The target is an HTH domain-containing protein from unclassified Muribaculaceae, possibly just one domain of it: MNVLQNEEDVPQNESFDIKKEIVKLINEDLQITREHIAKELNISSKTVGRYLSKLGISWEGHPKTGHWKLP

The starting design was a 78-residue minibinder: SPAEDAEIEFKVSLFDLQDAVRKEIDKRGGKLSPKADKILDELWPTLQKAFKAGPDERPAFAARLQKLYAEFLAALDE

Co-folded model of the target and the binder:
């Protein structure tokens, strides 16, 4: 359990969990907005954007009628 | 890494632009002037290409998108 003594694990664990939750929400609704993701996870839209970039998720098509594209 | 951070920041700016455009459309009940619609027809493909841009292409995409967005906003008032 010496890994829990390292503060770096806490931020990475949070980041890892958030990434899974973002992917889950997008799989449930490929047209979900960043605002809805942000509200569901209690984080900012900017932070959602950073995770989307790290995950390689992009948007395909028109802003209103397109959909998220997972890598 | 600095390169990875720059890529993340650029893509976040693209997501911000996408959200801003969606918000303006939503404010108007999904209806846009013909001029704004025409500009949007160029804006969204440019935005989609920007997501795939390499580092050397990003400044040009940023400049083009900024111009298209400004034109889009101006056309909303017509």
């Amino acid at each position: 359990m010496n890994v829990l003594q390292n503060e770096e694990d806490v931020p990475q664990n949070e980041s890892f969990d958030i990434k899974k939750e973002i992917v889950k929400l997008i799989n449930e609704d490929l047209q979900i907005t960043r605002e809805h993701i942000a509200k569901e996870l209690n984080i900012s839209s900017k932070t959602v954007g950073r995770y989307l970039s790290k995950l390689g998720i992009s948007w395909e098509g028109h802003p209103k009628t397109g959909h998220w594209k997972l890598p | 890494s600095p390169a990875e951070d720059a890529e993340i920041e650029f893509k976040v700016s693209l997501f911000d632009l996408q959200d801003a455009v969606r918000k303006e459309i939503d404010k108007r009940g999904g209806k846009l002037s013909p001029k704004a619609d025409k500009i949007l027809d160029e804006l969204w493909p440019t935005l989609q290409k920007a997501f795939k841009a390499g580092p050397d292409e990003r400044p040009a995409f940023a400049a083009r998108l900024q111009k298209l967005y400004a034109e889009f906003l101006a056309a909303l008032d017509e």

The site combined a helical face rich in positive charge (Arg34, Lys46, Arg50, Lys54), a hydrophobic patch around Gly49, Leu52 and Trp68, and a stretch from Trp59 to Lys64 that is mostly loop. The binder's first helix lay across the site, while its second met the loop. Every structure and outcome here was computed, and none was measured.

Mutated positions always belong to the binder, and the residues they contact belong to the target. Each round began from the current lead, the best design up to that point.

## Round 1: Ile8→His + Phe15→Met + Asp19→Lys

Ile8 had packed against Arg50, Ser53 and Lys54, Phe15 had filled the hydrophobic patch, and Asp19 had formed a salt bridge with Arg34. Together the mutations brought a large predicted loss, and the binder could not be placed reliably. Lysine may have repelled Arg34, but no mutation can be singled out.

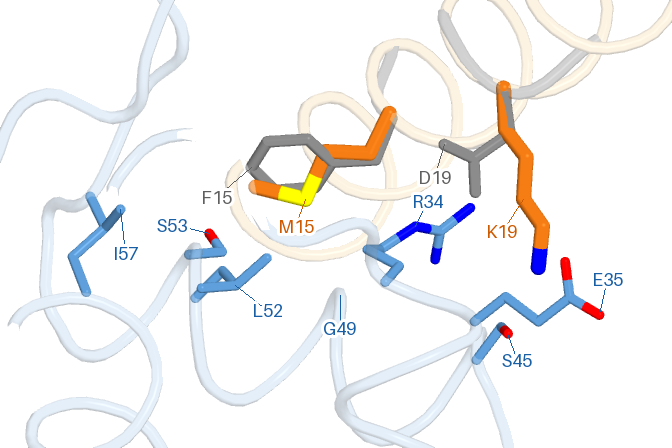
Phe15→Met and Asp19→Lys laid onto the earlier pose near Arg34, Gly49 and Leu52, with old side chains gray, new ones orange and target residues blue. Only one of the repeated predictions is pictured each time, with dashes for its possible hydrogen bonds; the text goes by what most predictions agree on, which may be fewer bonds.

## Round 2: Trp44→Asn

Trp44, on the second helix, had rested on Gly61, His62 and Pro63. Predicted binding hardly changed, and the starting design remained the lead. Asparagine only grazed the loop, suggesting that the ring added little in this pose.

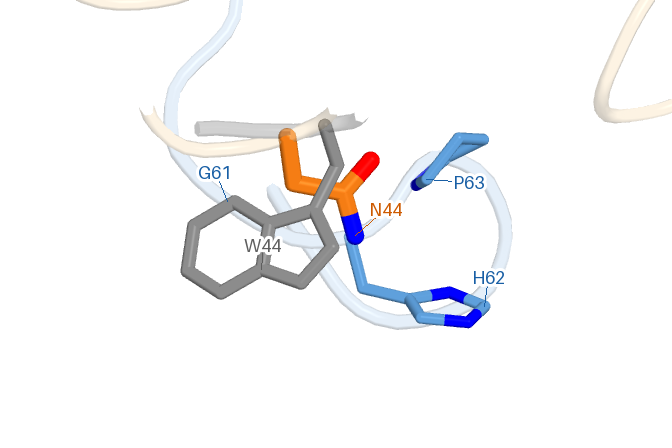
Trp44→Asn beside Gly61, His62 and Pro63.

## Round 3: Glu7→Tyr + Lys11→Leu + Val12→Gly

Glu7 had brushed Ser53, Lys11 had packed against it, and Val12 had sat on Lys46, Gly49 and Arg50. The predicted effect was strongly negative, leaving no trustworthy pose. Glycine removes packing and tends to weaken helices, though the other mutations may have contributed.

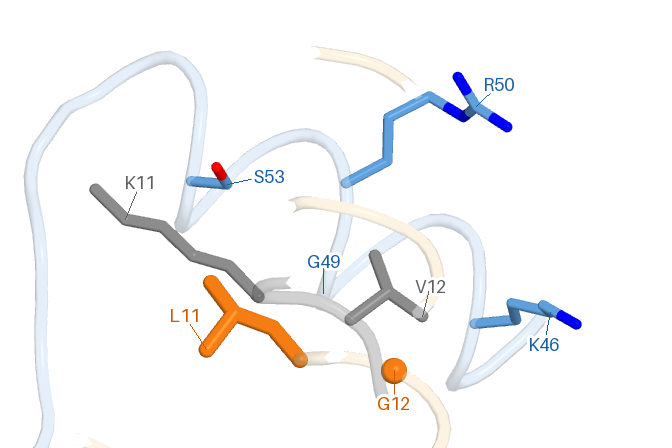
Val12→Gly and Lys11→Leu with Lys46, Gly49, Arg50 and Ser53.

## Round 4: Arg22→Thr

Arg22 had packed against Thr33 and Lys64 and hydrogen-bonded to the backbone of Pro63. The variant was a much poorer predicted binder. Threonine scarcely reached Pro63 and was probably too short to span the gap.

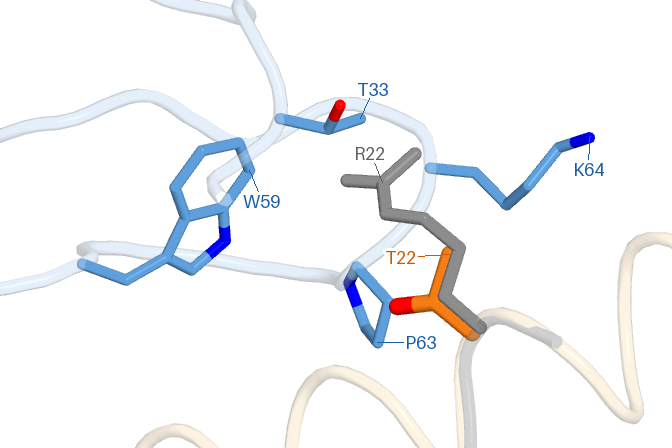
Arg22→Thr with Thr33, Trp59, Pro63 and Lys64.

## Round 5: Asp5→Glu

Asp5, early in the first helix, had no steady partner. The mutation gave a predicted gain and became the current lead. Glu5 formed a salt bridge with Arg50, presumably because an extra methylene brought its charge within reach. This apparently outweighed the loss of a bridge from the binder's Asp16 to Lys46.

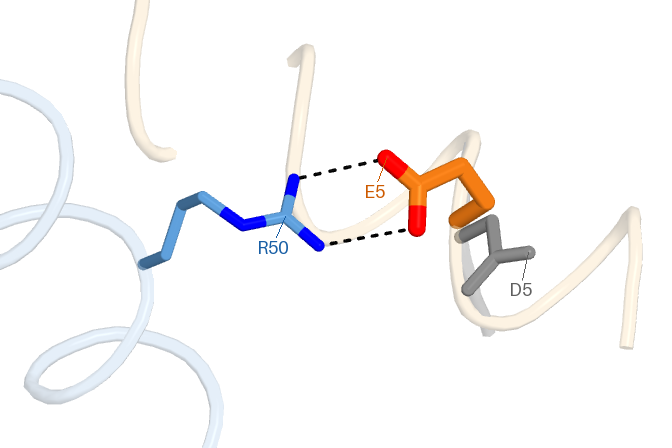
Asp5→Glu beside Arg50.

## Round 6: Val12→Thr

Val12 had packed against Lys46, Gly49 and Arg50. A large predicted loss followed. Threonine kept only Lys46, and the second helix lost contacts with the loop. The two side chains are similar in shape, so a hydroxyl probably suited this close fit less well than a methyl.

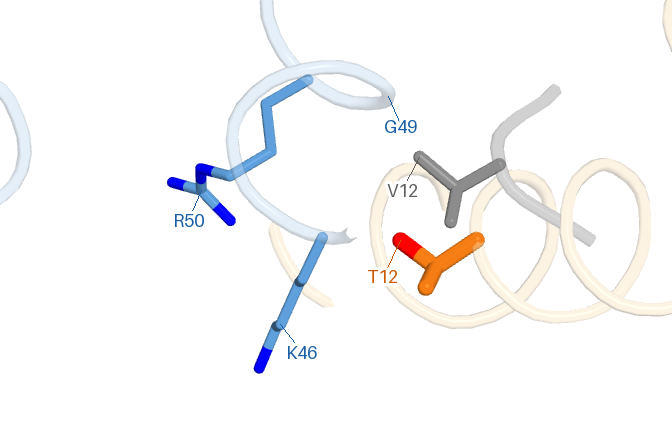
Val12→Thr with Lys46, Gly49 and Arg50.

## Round 7: Phe15→Leu

Phe15 had contacted Arg34, Gly49, Leu52 and Trp68. The predicted effect was sharply negative. Leucine stayed on the hydrophobic patch but lost Arg34, and the loop contacts shifted. A broad, flat ring likely filled this space better.

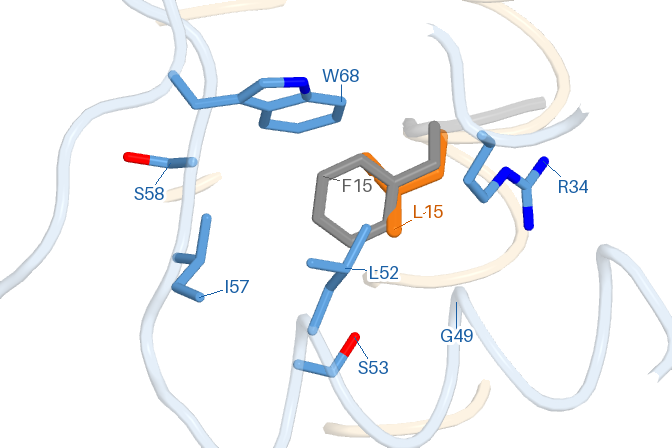
Phe15→Leu among Arg34, Gly49, Leu52 and Trp68.

## Round 8: Phe15→Tyr

The same phenylalanine, lying between Arg34 and the hydrophobic patch, became tyrosine. Predicted binding was about level, so the lead kept Phe15. Tyrosine preserved the packing and added hydrogen bonds to the backbone of Leu52, Ser53 and Ile57. These may only have repaid the cost of taking its hydroxyl out of water.

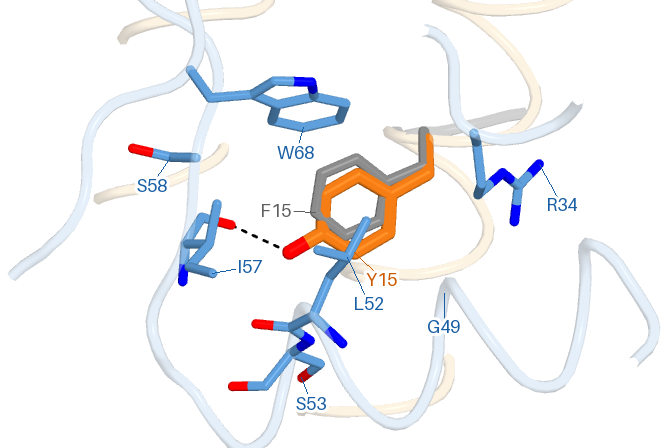
Phe15→Tyr with Arg34, Leu52, Ser53, Ile57 and Trp68.

## Round 9: Glu7→Lys

Glu7 had made only glancing contact with Ser53. The variant was a better predicted binder and took over as lead. Lys7 had no steady partner, so its own contacts do not explain the gain. Farther along, the binder's Arg22 switched to Trp59 and the backbone of Gln31, while Ile25 moved from Lys64 to Pro63.

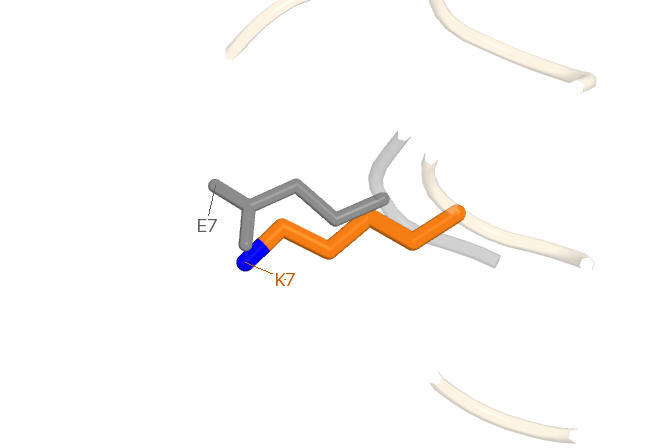
Glu7→Lys, with no target residue close enough to draw.

## Round 10: Trp44→Asn

In the current lead, Trp44 packed against Trp59 and Pro63 and hydrogen-bonded to the backbone of Gly61. Replacing it produced a predicted loss. Asparagine again barely met the loop, and the binder's Arg22 and Ile25 lost their new contacts. The contrast with round 2 suggests that the ring mattered more once it lay against Trp59.

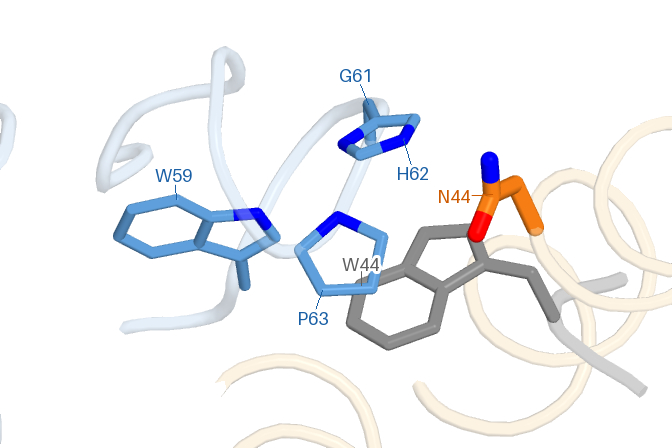
Trp44→Asn with Trp59, Gly61, His62 and Pro63.

## Round 11: Phe15→Leu + Gln18→Met + Ile25→Met

Phe15 had bridged Arg34 and the hydrophobic patch, Gln18 had touched Trp59, and Ile25 had touched Pro63. The combination was a far poorer predicted binder. Both methionines kept those partners, and Met18 added Trp68, but Leu15 again missed Arg34. Given round 7, leucine was the likeliest cause.

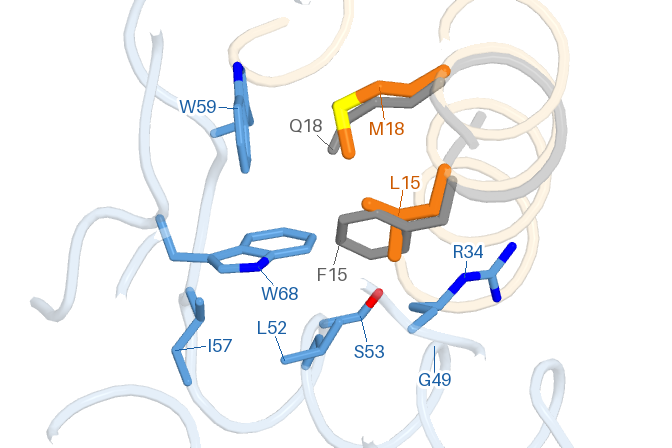
Phe15→Leu and Gln18→Met near Arg34, Leu52, Trp59 and Trp68.

## Round 12: Glu5→Lys

Glu5 had been paired with Arg50. Reversing its charge caused a large predicted loss. Lys5 found no steady partner and may have been repelled by the arginine, supporting the idea that the salt bridge drove the gain in round 5.

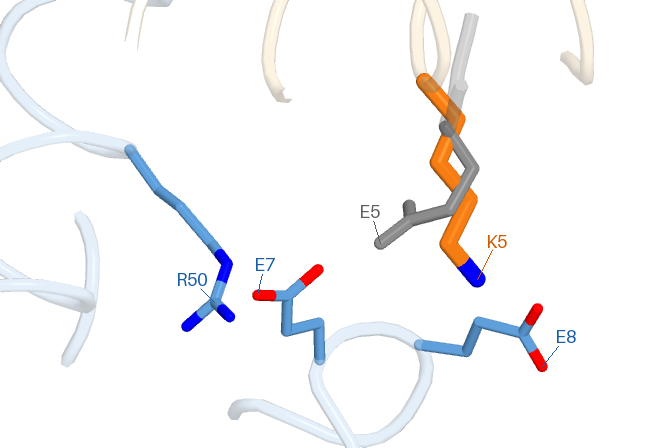
Glu5→Lys with the target's Glu7, Glu8 and Arg50.

## Round 13: Ile25→Asp

Ile25 had packed against Pro63. The predicted effect was negative and large. Aspartate formed a salt bridge with Lys64, but the proline contact went, and the binder's Arg22 left Gln31 and Trp59. An exposed ion pair was probably poor compensation for that packing.

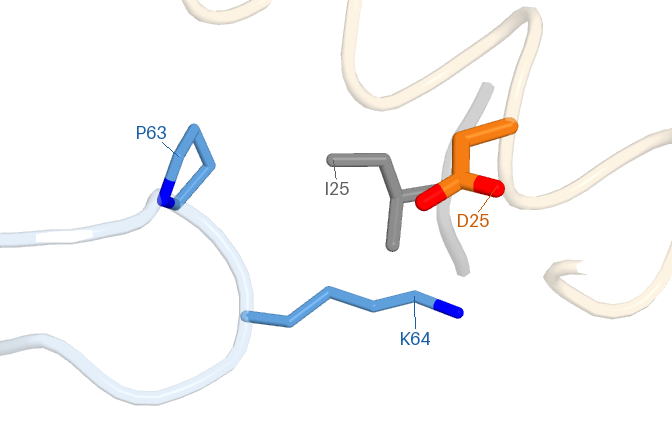
Ile25→Asp beside Pro63 and Lys64.

## Round 14: Asp19→Tyr

Asp19 had lain against Arg34 in a salt bridge. The result was a steep predicted loss, with no dependable pose. Tyrosine removed the negative charge, and its bulk may also have crowded the site.

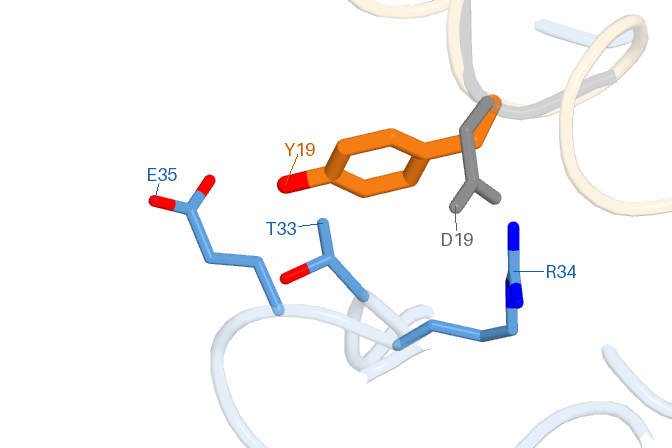
Asp19→Tyr laid onto the earlier pose near Thr33, Arg34 and Glu35.

## Round 15: Asp16→Ser

Asp16, a helical turn from Asp19, had also paired with Arg34. This variant was a much poorer predicted binder, and its placement was uncertain. Serine is short and neutral, and Asp19 apparently could not hold the arginine alone.

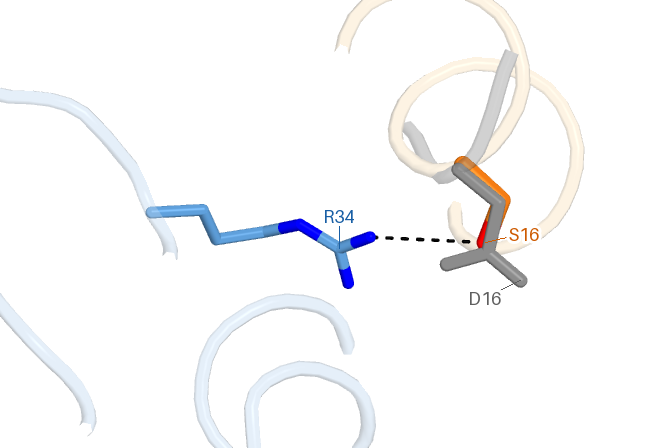
Asp16→Ser beside Arg34.

## Round 16: Ile8→Glu

Ile8 had packed against Arg50 and Lys54. The predicted effect was roughly neutral, and the lead kept isoleucine. Glu8 formed salt bridges with both residues, but the binder's Glu5 lost its own to Arg50. The acids may have been competing for one partner.

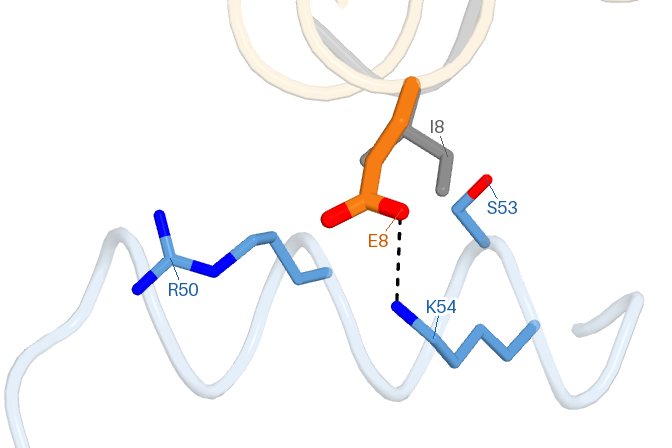
Ile8→Glu with Arg50, Ser53 and Lys54.

## Round 17: Lys11→Asp + Val21→Ile + Glu24→Arg

Lys11 had packed against Ser53, while Val21 and Glu24 had no steady target contacts. The set yielded a predicted gain and became the current lead. Asp11 added a hydrogen bond to Ser53, and its charge plausibly suited this positive face. Ile21 and Arg24 gained no steady partners, and the binder's Gln18 left Trp59. None of the three was tried alone, so the credit cannot be assigned.

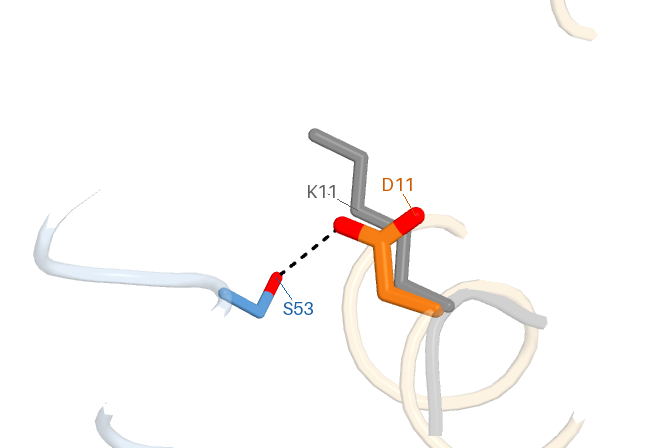
Lys11→Asp beside Ser53.

## Round 18: Asp19→Asn

Asp19 had still been salt-bridged to Arg34. Its amide counterpart brought a large predicted loss. Asn19 only skimmed Arg34 and Glu35. Since asparagine is nearly the same size, charge seems to be what mattered, consistent with the lysine and tyrosine variants.

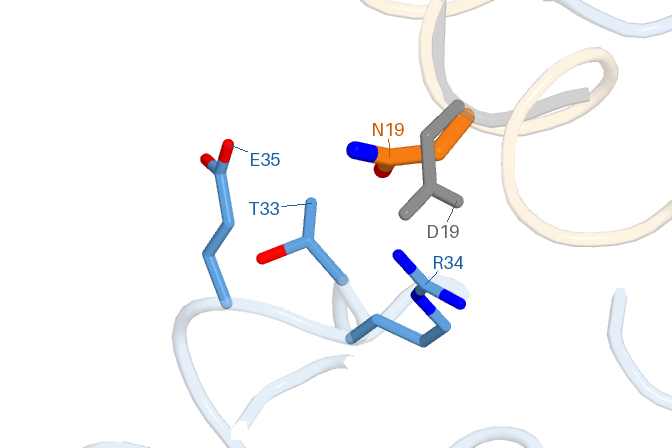
Asp19→Asn with Thr33, Arg34 and Glu35.

## What this target wants

The best design came from round 17 and carried Asp5→Glu + Glu7→Lys + Lys11→Asp + Val21→Ile + Glu24→Arg. It was a far better predicted binder than the start, with a confidently modelled interface.

Its sequence was: SPAEEAKIEFDVSLFDLQDAIRKRIDKRGGKLSPKADKILDELWPTLQKAFKAGPDERPAFAARLQKLYAEFLAALDE

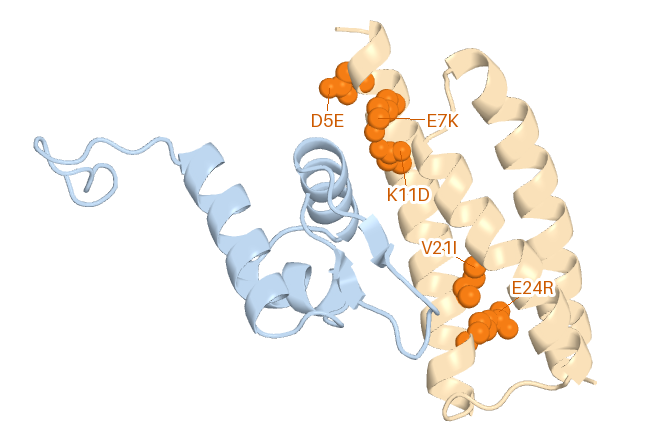
The final complex, with the target pale blue, the binder pale orange and side chains that differ from the start as orange spheres.

The predictions favor a helix that presents acids to the target's arginines: Asp16 and Asp19 for Arg34, and the longer Glu5 for Arg50. Between them, they favor a small nonpolar Val12 against Gly49 and an aromatic ring at position 15, either Phe or Tyr, against Leu52 and Trp68. Position 8 accepts Ile or Glu. Lys7 is favored for unclear reasons, and Asp11 at Ser53 only as part of a set.

At the loop end, they favor the long Arg22 reaching Gln31 and Trp59, a hydrophobic residue at position 25 on Pro63, and Trp44 against Trp59 and Pro63. They argue against neutralizing or reversing the key acids, making position 12 polar, shrinking positions 15, 22 or 44, and trading the packing at position 25 for a salt bridge.